Mutating a nanobody against the toxin RelE

The target was the addiction module toxin RelE from Amycolatopsis.

Target sequence: MAMRLQLTSGLQVLEEWAINAPQADRNVIYEALFAVADGSAFLIYDIFGDGRDPHQFIILVKHDLVIRIGLRRTDSSFEIGYIGALEQGSPAAVWAEDSDGS

Starting nanobody, numbered sequentially along the chain: EVQLLESGGGEVQPGGSLRLSCAASGFTISLGTVSWYRQAPGKQREWVSVILRTGSTEYAESVKGRFTISRDNAKNTLYLQMSSLRAEDTAVYYCAKLELYGYGGKIYPYNYWGQGTLVTVKP

The two are predicted to dock like this:
Amino acid sequence: MAMRLQLTSGLQVLEEWAINAPQADRNVIYEALFAVADGSAFLIYDIFGDGRDPHQFIILVKHDLVIRIGLRRTDSSFEIGYIGALEQGSPAAVWAEDSDGS
Amino acid sequence: EVQLLESGGGEVQPGGSLRLSCAASGFTISLGTVSWYRQAPGKQREWVSVILRTGSTEYAESVKGRFTISRDNAKNTLYLQMSSLRAEDTAVYYCAKLELYGYGGKIYPYNYWGQGTLVTVKP
């Protein structure tokens, strides 16, 4: 029923994160990624936009454990951009520095 | 605009119980990711509990088995039932609505916060 999505990049992100992750965290991350591939993640998880990029989504798996994915509807694929904890600090301060220098 | 108002704090003896409330406005609580945090004097604010949009709940290890998070969707209110209270639970308790923001390949929380309610557990 739901459109399946193929993982096209970012497997190394998962593998590197998993090396030191507790088994319980690995299990919930794998379940979330299967739900992305199955097309059901938006029905199950707390999902947030990634600012102004409509192709990027942040999936909250646990209180401090997230997956960032990029979706491409044209070929029904997704990429893993990040797995891990949330950053500390203010995004407004980061933006101010970036806009002045970069 | 998102607003959160905590209440129900007070003084309690060790082993006692309190129920905290957080009245939400500006969003539907069942569609948000809502949490309790606390901050003891001289310490950093720490996460206590979350209830996810699906209704799944999580707790910090220090409160697991003693605290229960819940929500009443008809009243648009978040609760924290605290039992078996200890001196180390003394803190200002805050409710929070989570937003997440991606920038520079990193993901930042941007919580909306309530004003807090003080819980004091006397020795």

All structures here were modeled rather than measured, so read every effect on binding as a prediction.

Step 1. Tyr103→Leu replaced a ring in the binder's CDR3 loop that lay against target Val94, Trp95 and Asp98 and hydrogen-bonded to the aspartate. The mutation was predicted to be tolerated, without a gain, so the starting design stayed. Leucine still reached Val94 and Asp98, suggesting that the ring and its hydrogen bond were dispensable.

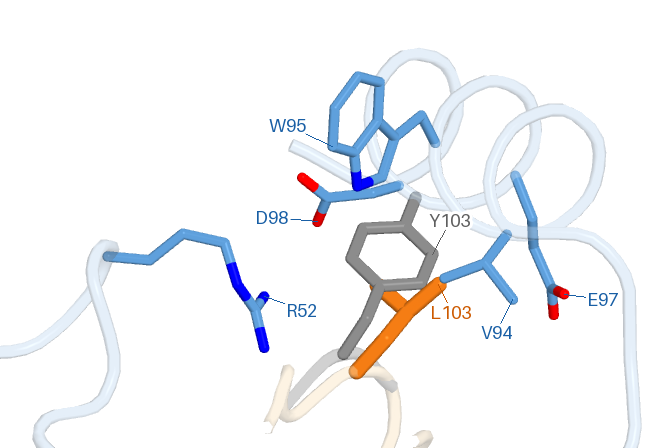
Tyr103→Leu, with the old side chain in gray, the new one in orange, and target residues including Val94, Trp95 and Asp98 in blue. Only one of the repeated predictions is pictured each time, with dashes for its possible hydrogen bonds; the text counts only contacts that most of the models share.

Step 2. Glu99→Asp/Tyr108→His/Pro109→Thr altered CDR3, where Glu99 grazed target Phe48, Tyr108 rested on target Glu87, Gln88 and Pro91, and Pro109 met target Leu86. The variant was predicted to bind about as well and was set aside. In a shifted pose, Asp99 settled against Phe48 while His108 and Thr109 made little contact, so gains and losses may have canceled.

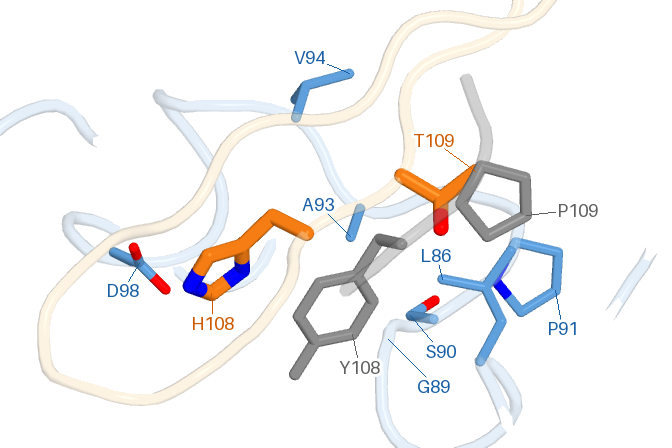
Pro109→Thr and Tyr108→His, with target Leu86, Pro91 and Val94.

Step 3. Tyr108→His alone shrank the ring beside target Glu87, Gln88 and Pro91. Predicted binding hardly changed, and tyrosine stayed. Histidine only brushed Glu87, which implied that the tyrosine's packing contributed little.

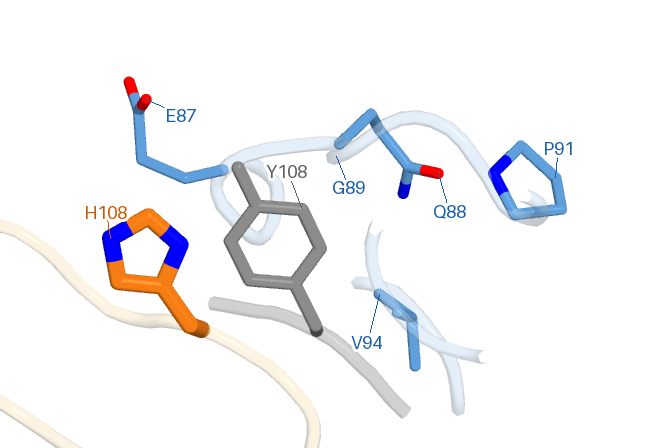
Tyr108→His, with target Glu87, Gln88 and Pro91.

Step 4. Thr33→Phe/Arg53→Lys/Pro109→Arg spanned all three binding loops. Thr33 in CDR1 and the backbone of Arg53 in CDR2 had hydrogen-bonded to target Asp46, while Pro109 touched target Leu86. The combination was predicted to bind far more weakly and was dropped. Phe33 leaned on target Leu60 and His63, Lys53 added a bond to the backbone of target Phe42, and Arg109 formed a salt bridge with target Asp64. Trading threonine's hydroxyl for a bulky ring may have outweighed these additions, though this step could not separate the mutations.

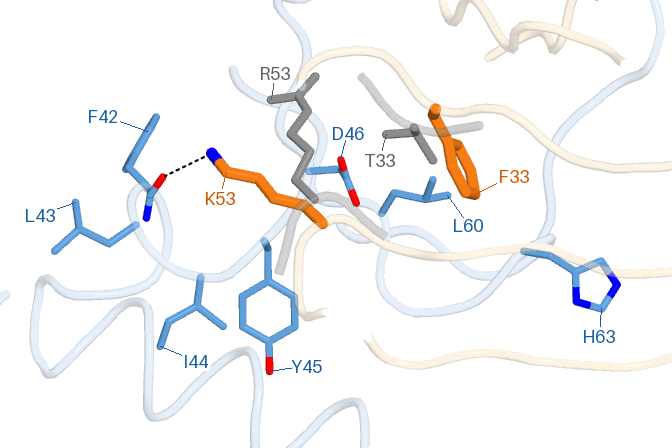
Arg53→Lys and Thr33→Phe, with target Phe42, Asp46, Leu60 and His63.

Step 5. Glu58→Arg reversed the charge of a CDR2 residue that lay against target Lys62 and hydrogen-bonded to both the side chain and backbone of target His63. It was predicted to impair binding and was rejected. Arginine found no lasting partner, probably because it could not accept those hydrogen bonds and brought a positive charge near Lys62.

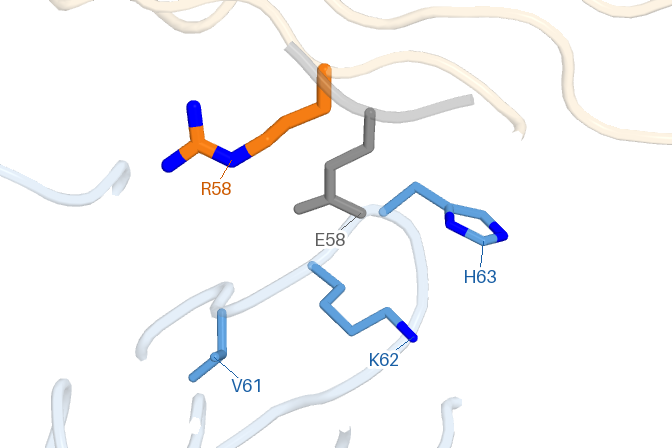
Glu58→Arg, with target Val61, Lys62 and His63.

Step 6. Thr33→Phe/Glu58→Asp/Tyr108→Phe changed the binder's partners for target Asp46, for Lys62 and His63, and for the patch around Glu87, respectively. The set was predicted to be highly damaging and was discarded. No reliable bound arrangement emerged, so contacts could not explain the loss, although Thr33→Phe was shared with step 4.

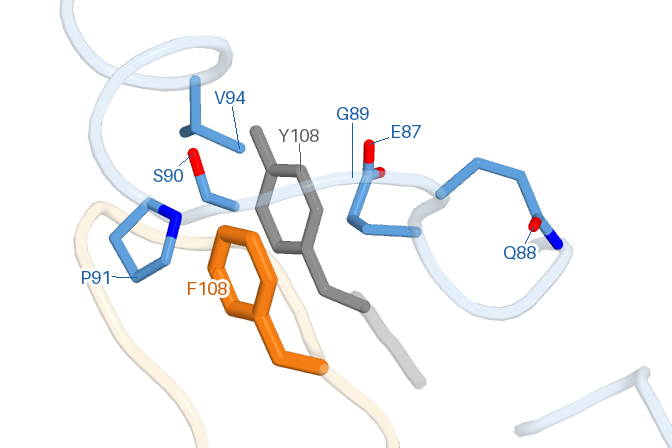
Tyr108→Phe, with target Glu87, Gln88 and Pro91.

Step 7. Leu98→Ile moved the branch point of a CDR3 side chain nestled against target Phe48 and Leu60. This was predicted to be neutral and was not adopted. Isoleucine only skimmed both residues, so a snug fit here seemed unnecessary.

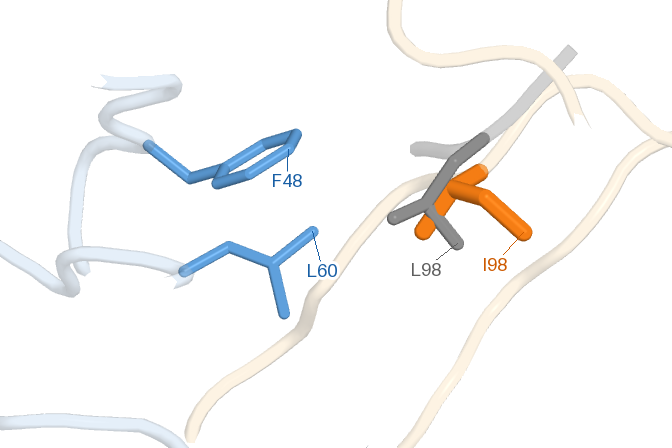
Leu98→Ile, with target Phe48 and Leu60.

Step 8. Arg53→Leu removed the charge from a residue that held target Asp46 through its own backbone. The design was predicted to bind much as before, and arginine remained. Leucine made the same backbone bond, which likely explained the indifference in this pose.

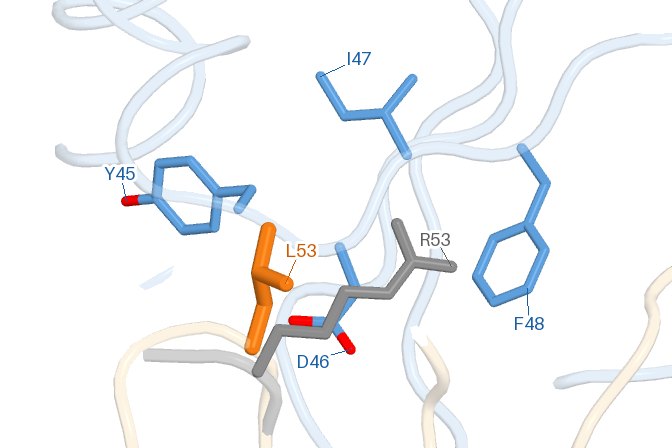
Arg53→Leu, with target Tyr45, Asp46 and Ile47.

Step 9. Tyr103→Ala cut away the ring that contacted target Val94, Trp95 and Asp98. The truncation was predicted to be tolerated but was not kept. Even alanine touched Val94 and Asp98, another sign that this position needed little bulk.

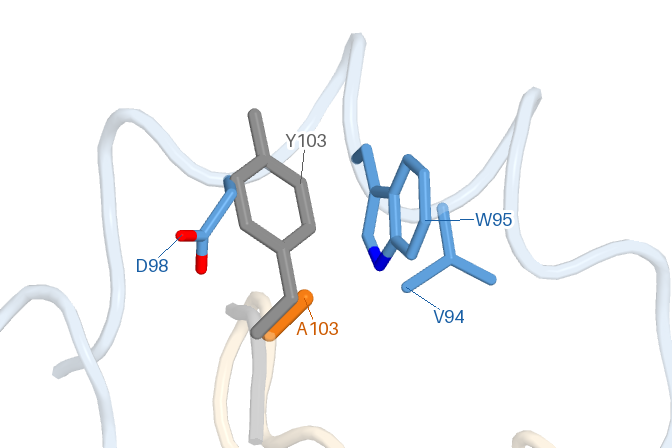
Tyr103→Ala, with target Val94, Trp95 and Asp98.

Step 10. Ile107→Met put a flexible chain where CDR3 sat among target Ile58, Arg68, Tyr82 and Leu86. Binding was predicted to stay level, so isoleucine was retained. Of those four partners methionine kept only Ile58, but a backbone-to-backbone hydrogen bond with target Glu87 survived and may have steadied the loop.

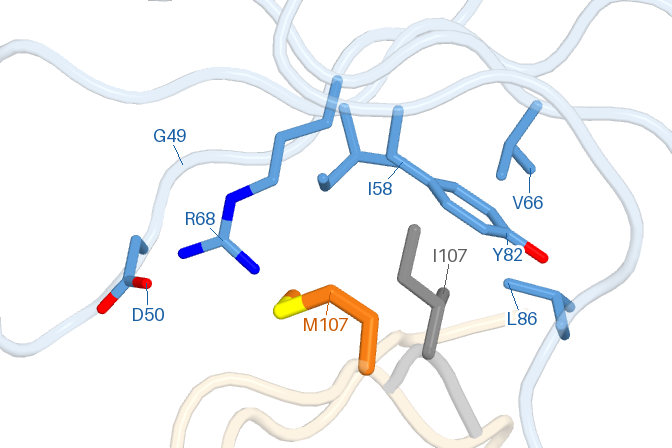
Ile107→Met, with target Ile58, Arg68, Tyr82 and Leu86.

Step 11. Tyr103→Ile placed a branched side chain where the ring met target Val94, Trp95 and Asp98. It was predicted to bind neither better nor worse and was left behind. Isoleucine touched target Pro91 and Trp95. With three replacements behaving alike, this patch appeared undemanding.

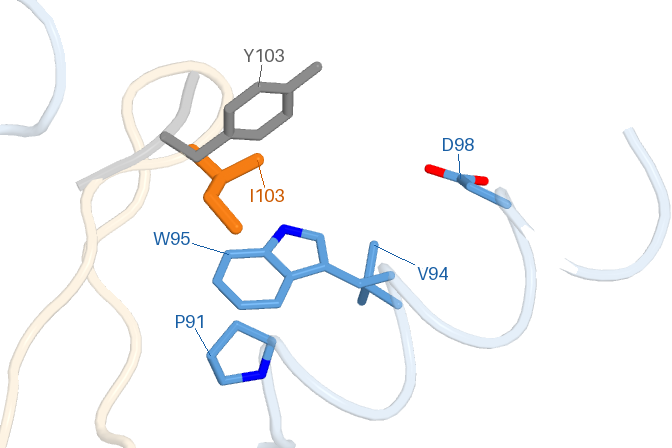
Tyr103→Ile, with target Pro91, Val94 and Trp95.

Step 12. Leu100→Trp enlarged a CDR3 residue tucked against the target's hydrophobic Phe48, Ile58 and Leu86. The mutant was predicted to bind far worse and was rejected. It could not be placed on the target with confidence, so the reason is uncertain, but tryptophan may have been too large for the space leucine filled.

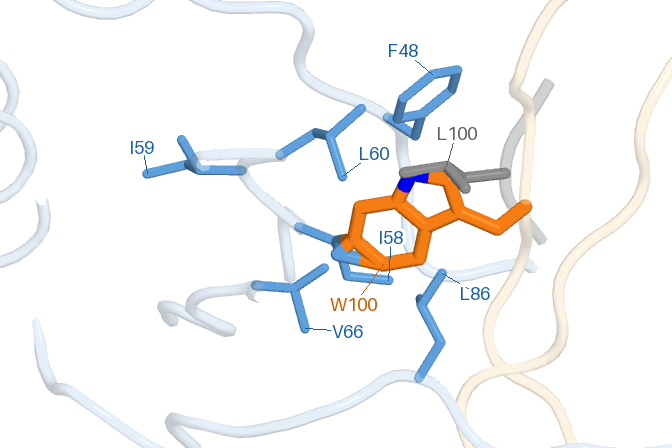
Leu100→Trp, with target Phe48, Ile58 and Leu86.

Step 13. Pro109→Arg, now on its own, replaced the proline resting on target Leu86. It was predicted to bind more tightly and became the best design so far. Arginine preserved that contact and added a hydrogen bond to the backbone of target His63. Elsewhere, binder Leu52 moved from target Asp46 to Leu60 and Lys62. Arginine probably suited the site because its long stem could pack while its tip donated a hydrogen bond near acidic target Asp64. The loss in step 4 therefore likely involved the other mutations.

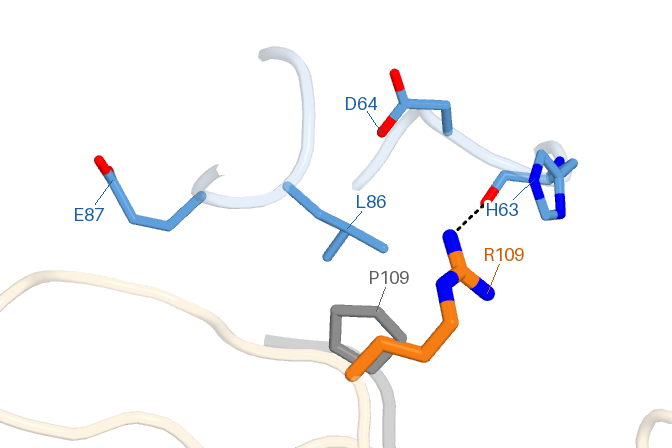
Pro109→Arg, with target His63, Asp64 and Leu86.

Step 14. Glu58→Lys, made on the Arg109 design, replaced the glutamate that touched target Lys62 and His63 and bonded to the latter's backbone. It was predicted to impair binding severely and was dropped. Lysine made no stable contact, and the binder's framework Trp47 lost a hydrogen bond to His63. As in step 5, a positive charge seemed poorly matched to this spot.

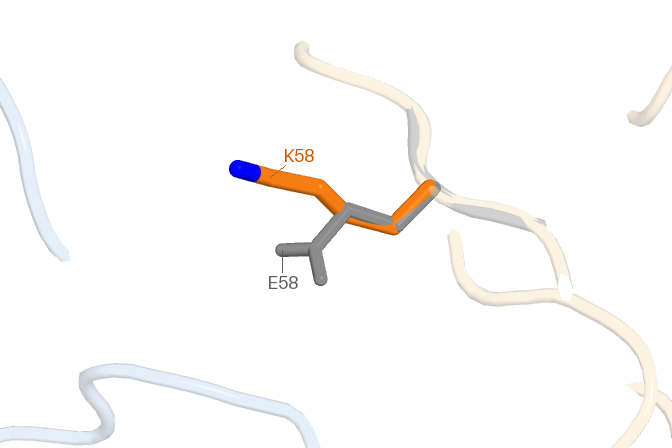
Glu58→Lys, with the old binder laid onto the new pose and no target residue near enough to draw.

Step 15. Tyr108→Arg exchanged a ring that by then lay on target Glu87 and Val94. The mutation was predicted to be advantageous and was carried forward. The pose shifted, bringing Arg108 against target Trp95, while the backbones of binder Gly102 and Tyr103 gained hydrogen bonds to target Gly49 and Asp50, respectively. Since histidine here had brought no gain, the benefit plausibly came from reseating CDR3 and not simply from removing tyrosine.

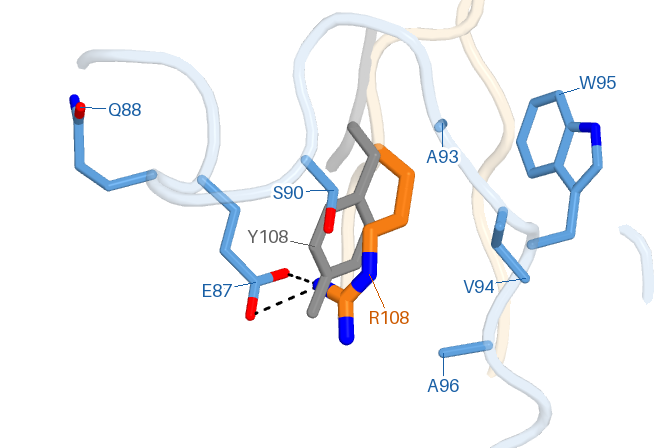
Tyr108→Arg, with target Glu87, Val94 and Trp95.

Step 16. Tyr110→Lys changed a CDR3 residue that only grazed target Pro91 and Trp95. It was predicted to bind about as well as the best design so far and was not taken up. Lysine had no persistent contact, consistent with a position at the edge of the interface.

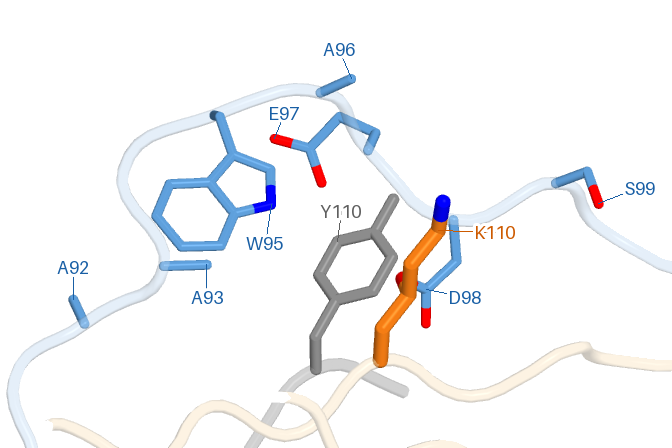
Tyr110→Lys, with target Trp95, Glu97 and Asp98.

Step 17. Arg53→Trp replaced a side chain that now lay along target Tyr45 and Asp46 and hydrogen-bonded to the backbones of target Phe42 and Tyr45. The variant was predicted to bind much more weakly, so arginine stayed. Tryptophan contacted target Asp46 and Ile47 in a shifted pose, without those side-chain bonds. Leucine had been tolerated when only this position's backbone was engaged, so arginine may have grown in importance, or tryptophan's bulk may have displaced the loop.

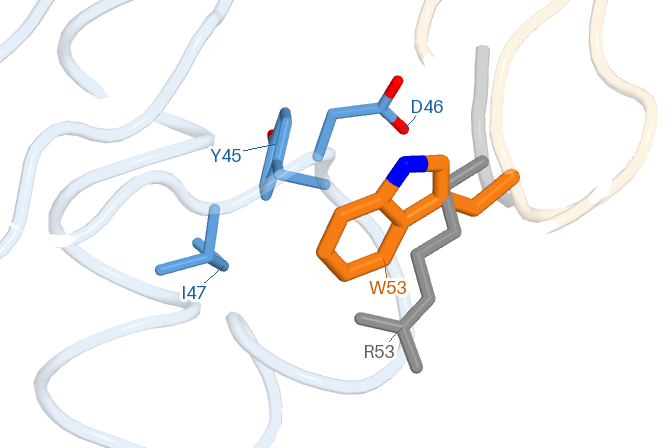
Arg53→Trp, with the old binder laid onto the new pose beside target Tyr45, Asp46 and Ile47.

Step 18. Val34→Met/Leu98→Ile/Tyr110→Lys combined a CDR1 residue lacking steady target contact, one touching target Leu60, and one skimming target Pro91 and Trp95. Together they were predicted to improve binding, and all three were kept. Ile98 still met Leu60, while Met34 and Lys110 had no regular partners, so the contacts did not explain the gain. Methionine might have adjusted the nanobody's internal packing, but it was never tried alone, and the two previously neutral mutations could have helped in combination.

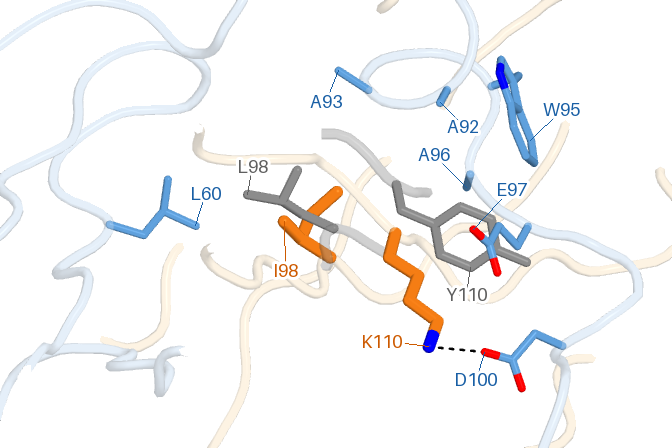
Tyr110→Lys and Leu98→Ile, with target Leu60, Trp95 and Glu97.

Step 19. Gly105→Glu added an acidic side chain where the CDR3 backbone hydrogen-bonded to target Arg68. It was predicted to be tolerated without benefit, and glycine remained. Glutamate only brushed Arg68 and its other target neighbors, while the backbone of binder Lys106 took over the bond to Arg68, perhaps compensating.

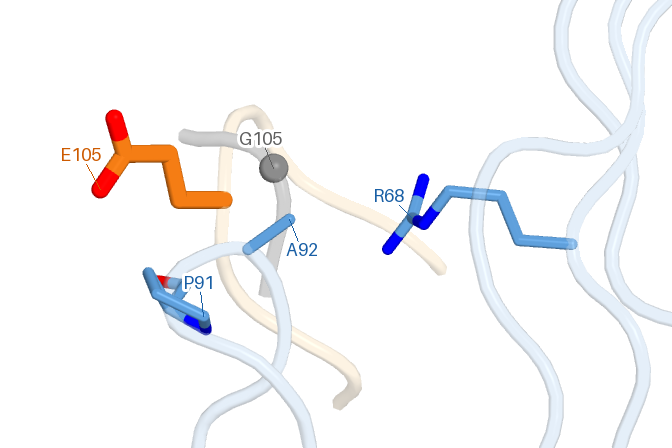
Gly105→Glu, with target Arg68, Pro91 and Ala92.

The best design overall came from step 18. It carried Val34→Met/Leu98→Ile/Tyr108→Arg/Pro109→Arg/Tyr110→Lys and was predicted to bind far more tightly than the starting nanobody, with a confidently modeled interface.

Final sequence: EVQLLESGGGEVQPGGSLRLSCAASGFTISLGTMSWYRQAPGKQREWVSVILRTGSTEYAESVKGRFTISRDNAKNTLYLQMSSLRAEDTAVYYCAKIELYGYGGKIRRKNYWGQGTLVTVKP

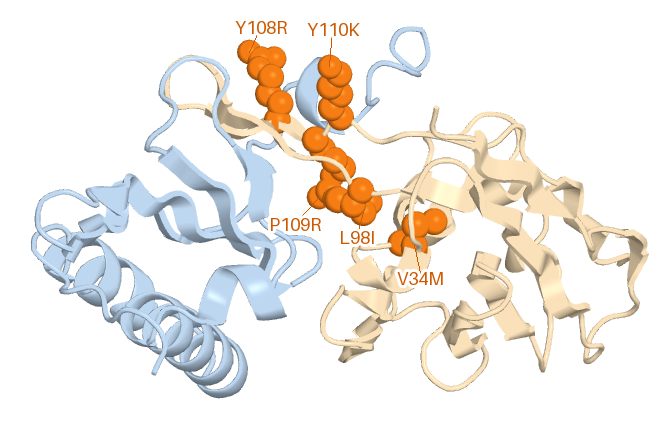
The final complex, with the target in pale blue, the binder in pale orange and the mutated side chains as orange spheres.

Against this target, the predictions favored a hydrophobic center surrounded by polar anchors. Binder positions 98, 100 and 107 covered target Phe48, Ile58, Leu60 and Leu86 with medium-sized nonpolar side chains. Around them, the binder's small Thr33 bonded to target Asp46, Arg53 to the target backbone at Phe42, Leu43 and Tyr45, and acidic Glu58 to the backbone of target His63. Arginine was favored at binder position 109, where it finally paired with target Asp64, and at 108, where it appeared to act through the placement of CDR3. Binder position 103 was permissive in the starting pose.

The predictions argued against a positive charge at binder position 58, tryptophan at 53 or 100, and, less certainly, phenylalanine at 33, which was only tried alongside other mutations.